A phenylalanine sits in a surface loop of the target, a bacterial thioredoxin-like fold domain-containing protein, with a methionine beside it. The binder designed against this site is an antibody Fv, numbered sequentially along each chain. All structures and outcomes here are computed, so any statement about binding is a prediction from a modeled interface.

Target: MKIEVLGPGCKRCDQLYDNVKSAILGDEGATGIHLEKINDIHYFAKMGVFMTPGLIINGKTVSAGKVLSVEEIKAKIKENL

Starting binder: VH: QVQLQESGPGLVAPSQSLSITCTVSGFSLTNNYLNWVRQPPGKGLEWLGMILPDGTTKYNSALKSRLSISKDNSKSQVFLKMNSLHTDDTARYYCARFNFYALDYWGQGTTLTVSS VL: DIVLTQSPASLSASVGETVTITCRASGNDSDNFAWYQQKQGKSPQLLVYYIDDLEDGVPSRFSGSGSGTQYSLKINSLQPDDFGSYYCQHMDGGTITFGGGTKLEIK

The two are predicted to dock like this:
């Protein structure tokens, strides 16, 4: 599973990244999750992300313009397994 | 430094077409979203549409049938075209840059008067 | 499409007062909410983005707040330079919507 956090480096983008890290932390099944920050405006446009932060799971945009809670992120990960 | 400047015809007759140019400097149109916003005299702001780095456009649904936004990346210019003008289209027209949160840089705007 | 209802439409206040301008959204599925100041004869300027983040160079006496469908801009200790018009803005799915504006005038 590949998870990407899209943003130009704002505080909200960093908070979403930290929340994703917390959502996968301590889960032994999470060793297959690759988490990456992306600051590439062309990729934002390619993925249809008009509003940051963006959350991409396995190449699918699952959220844009929101700082999801740890619980919301866990639900999104589960929906995309 | 980031700058945006609009230029247009000033006065146009009803039923004709508008063409306004936004010339930008200090950033690249291949890396930035550009928006058009208008403001009728004494009234509020109305978003018209945007053009993405790849040339994809989004429009205000109420005006979409009359609007066309295009750009020339090599000239650092974005174009707004509007057909079938009415007197209600009299406004100051702005271009503005979107930074994924908000419109962070605005031009000074150019006034269009639609009158016989 | 989201409708933004901004209130009050006009407001008179004195230097040193604190004022609050509100914006109600008909719905909301993003945190991309911003406030702009427009001084007489000038272009709009970004004040607040992402609900409560101040743009660089904006005085700390400005603050944004809100959640769900209710948002506010608060201006503490009004200065002469603060008089003008204020607009809220929401972005949803690549569509931008502005509130109707609030004209803030010196009493």
């Amino acid at each position: 599973m590949k998870i990407e956090v899209l943003g130009p480096g704002c505080k909200r983008c960093d908070q979403l990244y930290d929340n994703v890290k917390s959502a996968i932390l301590g889960d032994e099944g999470a060793t297959g999750i690759h988490l990456e920050k992306i600051n590439d405006i062309h990729y934002f446009a390619k993925m249809g992300v008009f509003m940051t932060p963006g959350l991409i799971i396995n190449g699918k945009t699952v959220s844009a313009g929101k700082v999801l809670s740890v619980e919301e992120i866990k639900a999104k990960i589960k929906e995309n397994l | 430094q980031v700058q945006l400047q609009e230029s247009g015809p000033g006065l146009v007759a009803p039923s004709q077409s508008l063409s306004i140019t936004c010339t930008v400097s200090g950033f690249s149109l291949t890396n930035n979203y550009l928006n058009w916003v208008r403001q009728p005299p004494g009234k509020g702001l109305e978003w018209l549409g945007m053009i993405l780095p790849d040339g994809t456009t989004k429009y205000n649904s109420a005006l979409k049938s009359r609007l066309s936004i295009s750009k020339d990346n090599s000239k650092s210019q974005v174009f707004l075209k509007m057909n079938s003008l009415h007197t209600d289209d009299t406004a100051r027209y702005y271009c503005a840059r979107f930074n994924f949160y908000a419109l962070d840089y605005w031009g000074q705007g150019t006034t269009l008067t639609v009158s016989s | 499409d989201i409708v933004l209802t901004q209130s009050p439409a006009s407001l008179s206040a004195s230097v040193g007062e604190t004022v609050t301008i509100t914006c109600r959204a008909s719905g909301n599925d993003s945190d991309n909410f911003a406030w702009y100041q427009q001084k007489q004869g000038k272009s709009p300027q970004l004040l607040v983005y992402y609900i409560d983040d101040l743009e660089d160079g904006v005085p700390s006496r400005f603050s944004g707040s809100g959640s769900g469908t209710q948002y506010s801009l608060k201006i503490n200790s009004l200065q002469p330079d603060d008089f003008g018009s204020y607009y809220c803005q929401h972005m949803d799915g690549g569509t931008i919507t502005f509130g109707g504006g609030t004209k803030l005038e010196i009493k």

At the outset, heavy Tyr33, Leu52 and Lys58 gather around target Phe50, while light Ser30, Asn32 and Met91 meet target Met51. Heavy Phe100 lies against target Ile41, Phe44 and Thr52, and light Asp52 and Asp53 form salt bridges with target Arg12. Each design is built on, and compared with, the best so far, called the working design.

The first design puts valine in place of heavy Pro53, which grazes target His42 and Ala45, and asparagine in place of light Ser30, which rests on target Met51 and Gly65. The calculation favors the pair, and both are carried forward. Val53 packs against target Ile41 and His42, and Asn30 against Met51 and Lys66. Fuller nonpolar contact with the helix may help, though either substitution could be responsible.

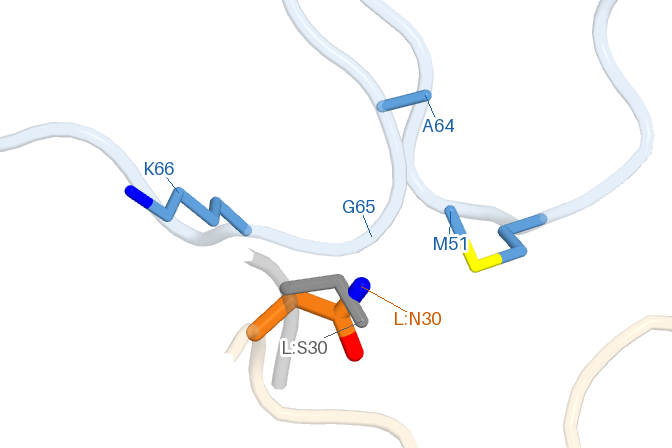
Asparagine in place of light Ser30, with the old side chain gray, the new one orange, and target Met51, Gly65 and Lys66 blue. Throughout, dashed lines are the polar contacts of just the one model drawn; the description keeps to bonds found in a majority of the models.

Next comes serine in place of light Asp29, which brushes target Lys66, with phenylalanine in place of light Tyr50, which packs on target Arg12 and Pro53 and hydrogen-bonds to the Thr52 backbone. This design ranks lower and is set aside. It has no reliable pose, but losing the hydroxyl or the charge near Lys66 could explain the decline.

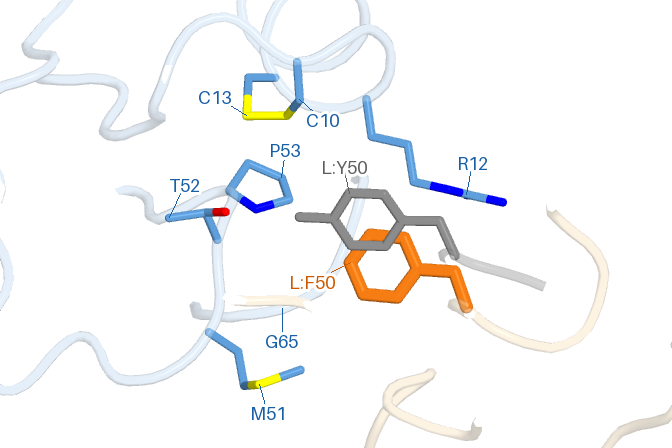
Phenylalanine in place of light Tyr50, near target Arg12, Thr52 and Pro53.

Asparagine in place of light Gly94 adds a side chain at the fringe of target Phe50. The substitution is predicted to be harmless but is not kept. Asparagine makes equally faint contact, suggesting room to spare.

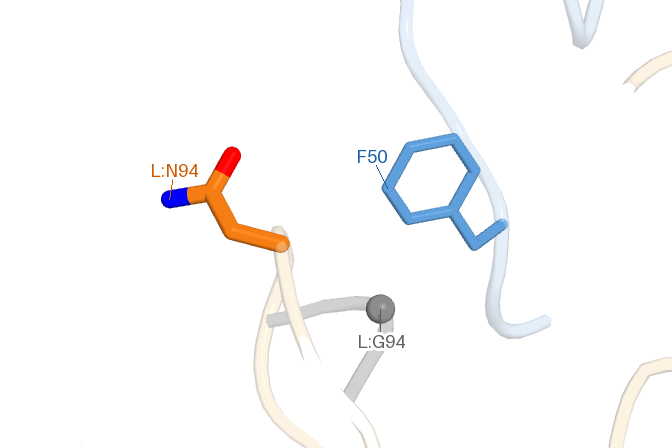
Asparagine in place of light Gly94, beside target Phe50.

Aspartate in place of heavy Phe100 is paired with threonine in place of light Asn30. The ring touches target Ile41, Phe44, Phe50 and Thr52, and the asparagine touches Met51 and Lys66. The calculation strongly disfavors the design, which is dropped. No convincing pose emerges. A carboxylate among nonpolar groups is the likelier cause, since it must shed water with little compensation.

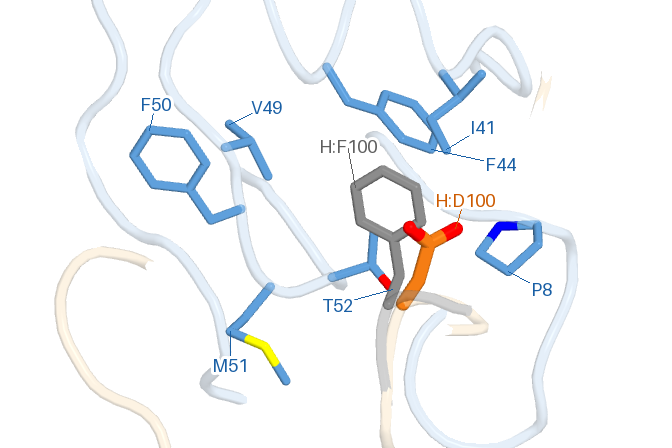
Aspartate in place of heavy Phe100, among target Ile41, Phe44, Phe50 and Thr52.

Valine in place of light Asn32 changes a residue lying on target Met51. The predicted effect is positive, and valine joins the working design. It keeps that contact and adds target Gly65. A compact hydrocarbon probably suits the methionine better than a polar amide does.

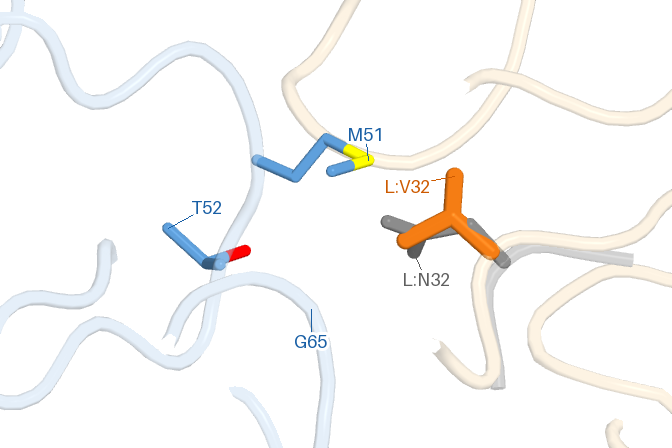
Valine in place of light Asn32, near target Met51 and Gly65.

Another design has threonine in place of heavy Asn31, which leans on target Ile41, and leucine in place of heavy Phe98, which skims target Phe50. It is far inferior by the score and is discarded. With the pose uncertain, the contacts cannot assign blame.

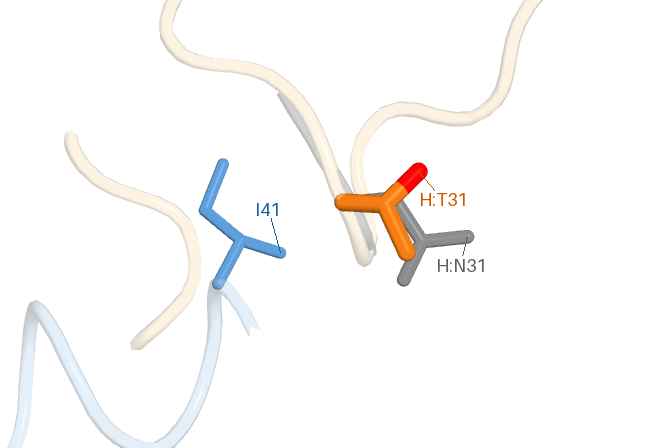
Threonine in place of heavy Asn31, overlaid on the earlier pose beside target Ile41.

Aspartate in place of heavy Phe100 returns, now with leucine in place of light Val32. The ring covers target Ile41, Phe44 and Thr52, and the valine meets Met51 and Gly65. The design ranks much lower, and neither substitution stays. Again the pose is unresolved. The shared aspartate points to the lost ring, although leucine may also crowd its site.

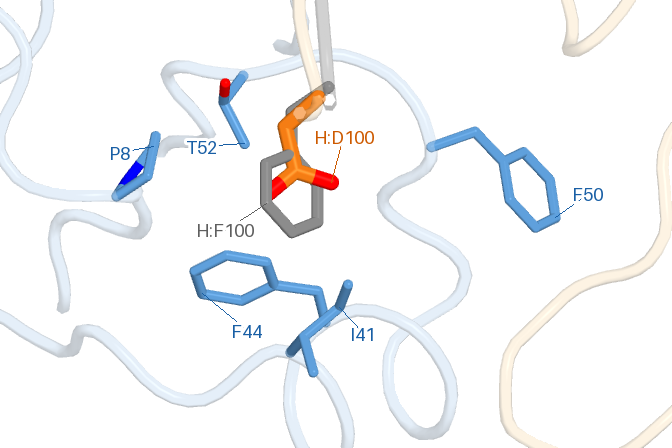
Aspartate in place of heavy Phe100, facing target Ile41, Phe44 and Thr52.

Methionine in place of heavy Phe98, a marginal neighbor of target Phe50, is tried alone. It is predicted to be very harmful and is rejected. The model finds no dependable pose. So slight a contact hardly explains this; the ring may instead brace the antibody's loops, which would also fit the earlier result with leucine.

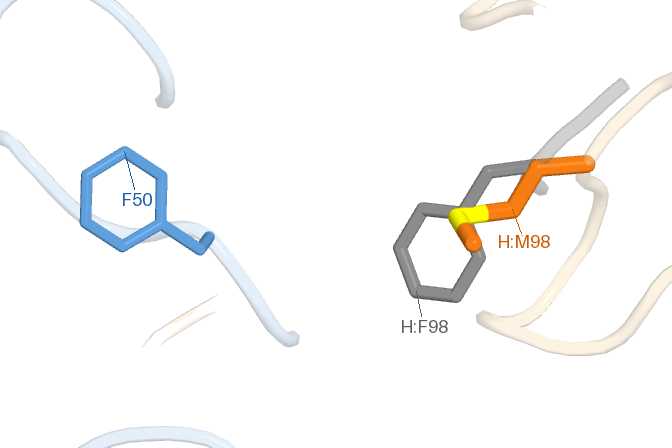
Methionine in place of heavy Phe98, near target Phe50.

Phenylalanine goes in place of both heavy Met50, which grazes target Phe50, and heavy Tyr101, which grazes target Thr52. The predicted effect is strongly negative, so the working design stands. No pose is trustworthy. Added bulk or a missing hydroxyl might be responsible, but the contacts do not say.

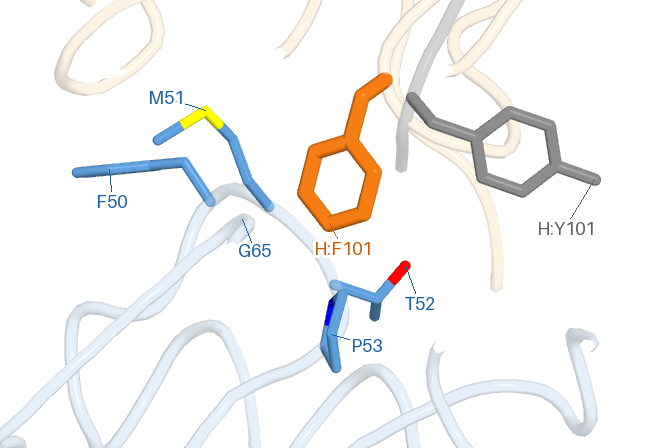
Phenylalanine in place of heavy Tyr101, overlaid on the earlier pose near target Thr52 and Pro53.

Threonine in place of light Asn30, which lies on target Met51 and Gly65, is combined with asparagine in place of light Gly94, at the edge of target Phe50. The design ranks about level and is not adopted. Both positions keep their contacts. Threonine thus seems tolerated, further implicating Asp100 in their earlier pairing.

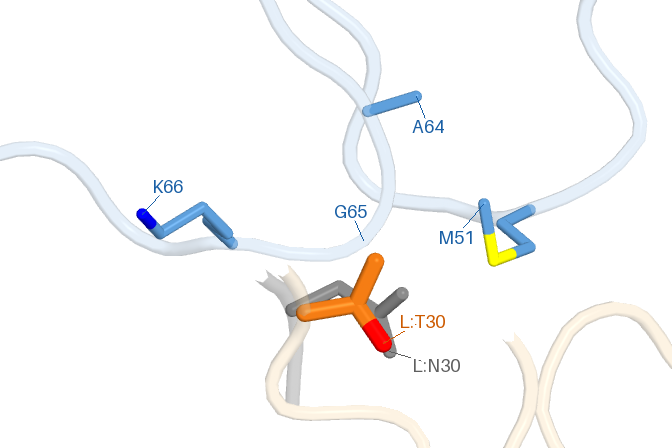
Threonine in place of light Asn30, beside target Met51 and Gly65.

Phenylalanine in place of heavy Tyr33 removes the hydroxyl from a ring now loosely touching target Ile41, Phe44, Ala45, Val49 and Phe50. The calculation is indifferent, and tyrosine stays. The new ring packs on target Phe50, as does heavy Phe100, while light Asp31 gains contact with target Lys66. Closer packing may offset whatever the hydroxyl supplies.

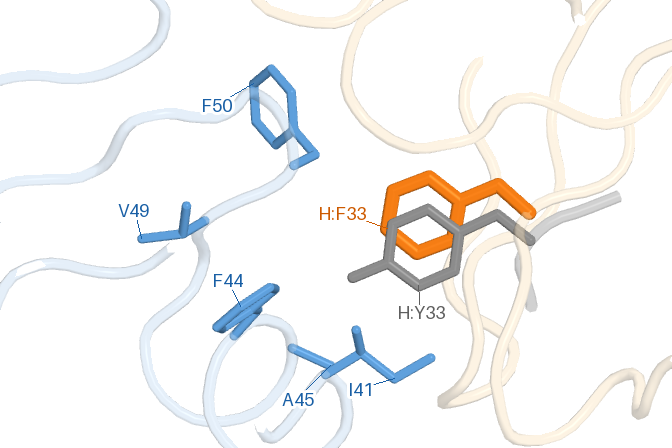
Phenylalanine in place of heavy Tyr33, near target Ala45, Val49 and Phe50.

Lysine in place of heavy Asn31, which rests on target Ile41, accompanies arginine in place of light Gly93, which brushes target Phe50 and Met51. The pair is heavily disfavored by the calculation and is abandoned. Both retain their contacts, but light Tyr50 loses its packing on target Thr52. Long, charged side chains may sit poorly beside these nonpolar residues.

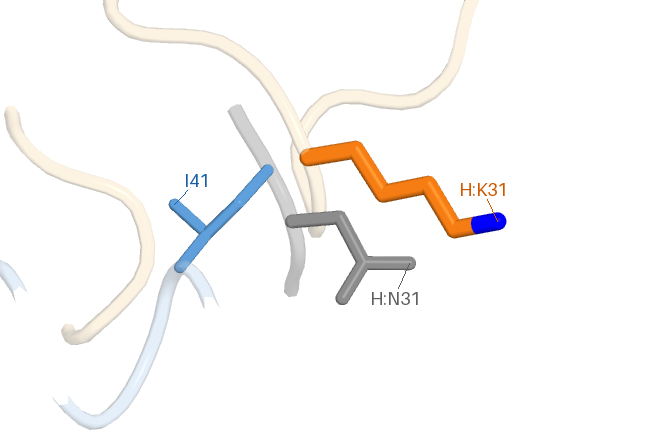
Lysine in place of heavy Asn31, against target Ile41.

Lysine in place of heavy Tyr33, the ring loosely spanning target Ile41 to Phe50, comes with valine in place of light Asp53, a salt-bridge partner of target Arg12. The result is much inferior by the score and goes no further. Its pose is indeterminate. Either a charge on the nonpolar patch or the forfeited ion pair could account for it.

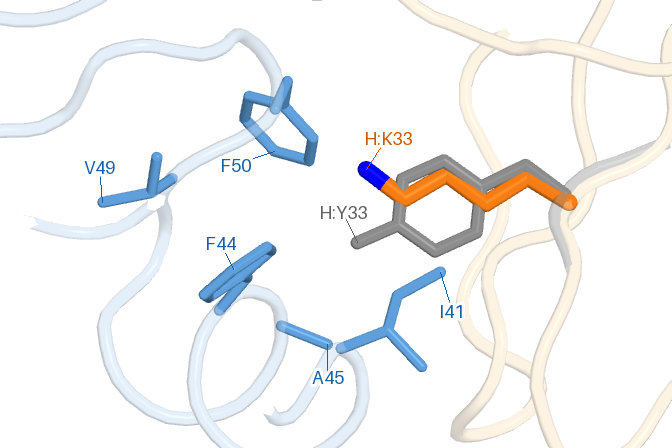
Lysine in place of heavy Tyr33, overlaid on the earlier pose near target Ile41 and Phe50.

Valine in place of heavy Tyr101 and isoleucine in place of light Asp29 alter glancing contacts with target Thr52 and Lys66, respectively. This design ranks far lower and is left behind. Val101 still grazes Thr52, while Ile29 has no lasting contact. Such small differences explain little, though each position has now featured in two unfavorable pairs.

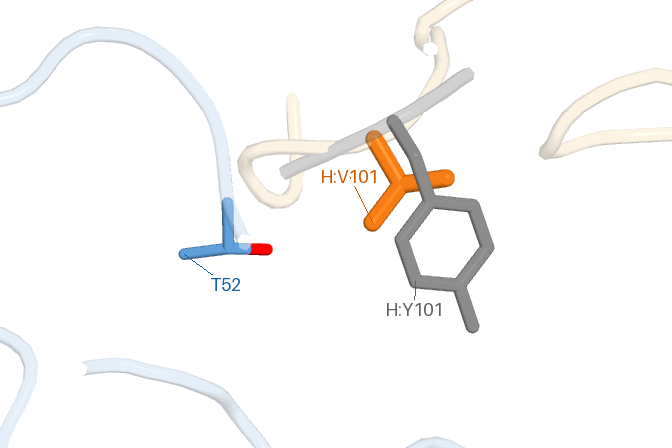
Valine in place of heavy Tyr101, near target Thr52.

Asparagine in place of heavy Asp54 and tyrosine in place of light Asn28 change two residues with no consistent target contact. Together they are predicted to be helpful, and both enter the working design. Asn54 settles on target Ala45 and Tyr28 just reaches Lys66. Heavy Met50 now packs on target Phe50, while light Tyr50 loses its hold on target Thr52. A neutral amide may approach alanine more easily than a carboxylate, but the credit cannot be divided.

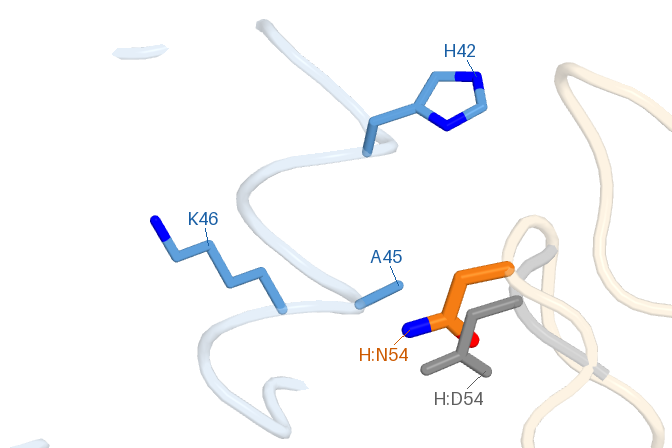
Asparagine in place of heavy Asp54, near target His42, Ala45 and Lys46.

Threonine in place of heavy Leu52, which covers target Ala45 and Phe50, is tried with histidine in place of heavy Lys58, also on Phe50. The predicted effect is neutral, and neither is retained. His58 keeps the contact, whereas Thr52 loosens its own. Heavy Asn54 gains a hydrogen bond to target His42 and heavy Tyr33 loses one to the target Val49 backbone, so gains and losses may cancel.

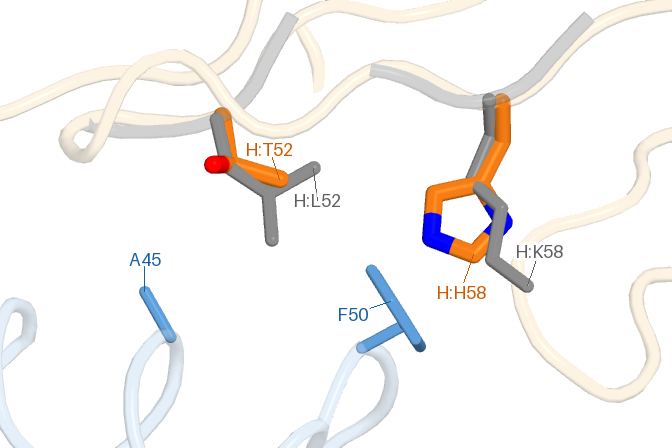
Threonine and histidine in place of heavy Leu52 and Lys58, by target Ala45 and Phe50.

Arginine goes in place of both heavy Lys58, on target Phe50, and light Tyr50, which packs on target Arg12, Pro53 and Gly65 and hydrogen-bonds to the backbone of Gly65 and Lys66. The calculation sharply disfavors this design, and it is declined. Arg58 still meets Phe50, but light Arg50 only skims target Cys10. Heavy Tyr33 gains target Ile41, while light Asn30 leaves target Met51. Losing the tyrosine's contacts, with a positive charge introduced near Arg12, is the likelier cause.

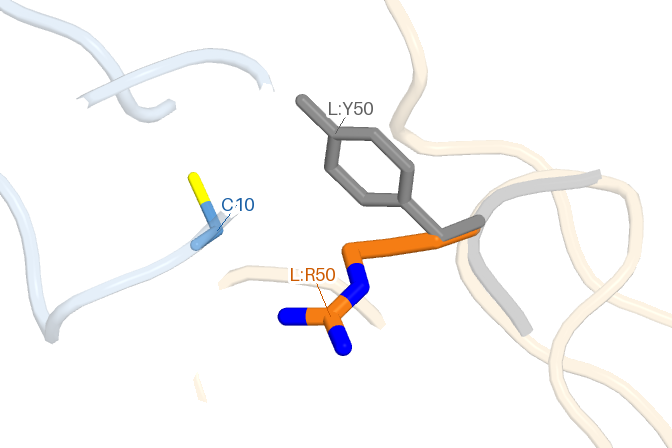
Arginine in place of light Tyr50, near target Cys10, with the old binder overlaid on the new pose.

The best design overall carries heavy Val53 and Asn54 with light Tyr28, Asn30 and Val32. It ranks far higher than the start, and its predicted interface is moderately confident.

Final binder: VH: QVQLQESGPGLVAPSQSLSITCTVSGFSLTNNYLNWVRQPPGKGLEWLGMILVNGTTKYNSALKSRLSISKDNSKSQVFLKMNSLHTDDTARYYCARFNFYALDYWGQGTTLTVSS VL: DIVLTQSPASLSASVGETVTITCRASGYDNDVFAWYQQKQGKSPQLLVYYIDDLEDGVPSRFSGSGSGTQYSLKINSLQPDDFGSYYCQHMDGGTITFGGGTKLEIK

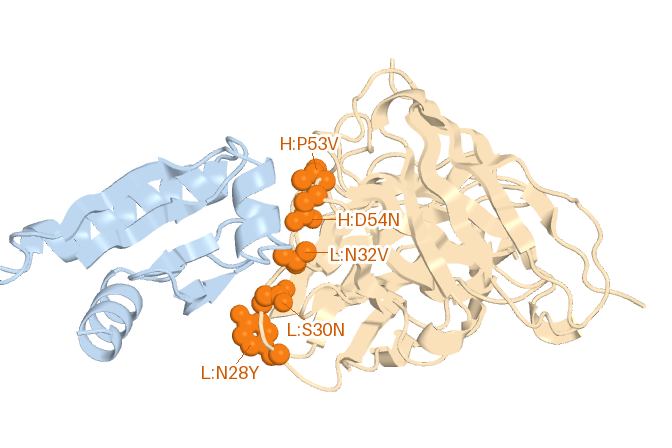
The final complex, with the target pale blue, the binder pale orange, and side chains that differ from the start as orange spheres.

The predictions favor nonpolar cover for target Phe50 and Met51, supplied by heavy Met50 and Leu52 and light Val32 and Met91. They favor an aromatic ring at heavy position 100 against target Ile41, Phe44 and Thr52, and small, uncharged residues at heavy 53 and 54 along the helix. Near target Arg12, the preferred arrangement is light Tyr50 with the acidic light Asp52 and Asp53. Heavy Phe98 appears necessary despite its slight contact, whereas light 30 and 94 accept small polar alternatives and heavy 33 accepts either tyrosine or phenylalanine. On evidence largely from paired substitutions, the calculations argue against new charges on the nonpolar patch, positive charge near target Arg12, and disturbing heavy Asn31, heavy Tyr101 or light Asp29.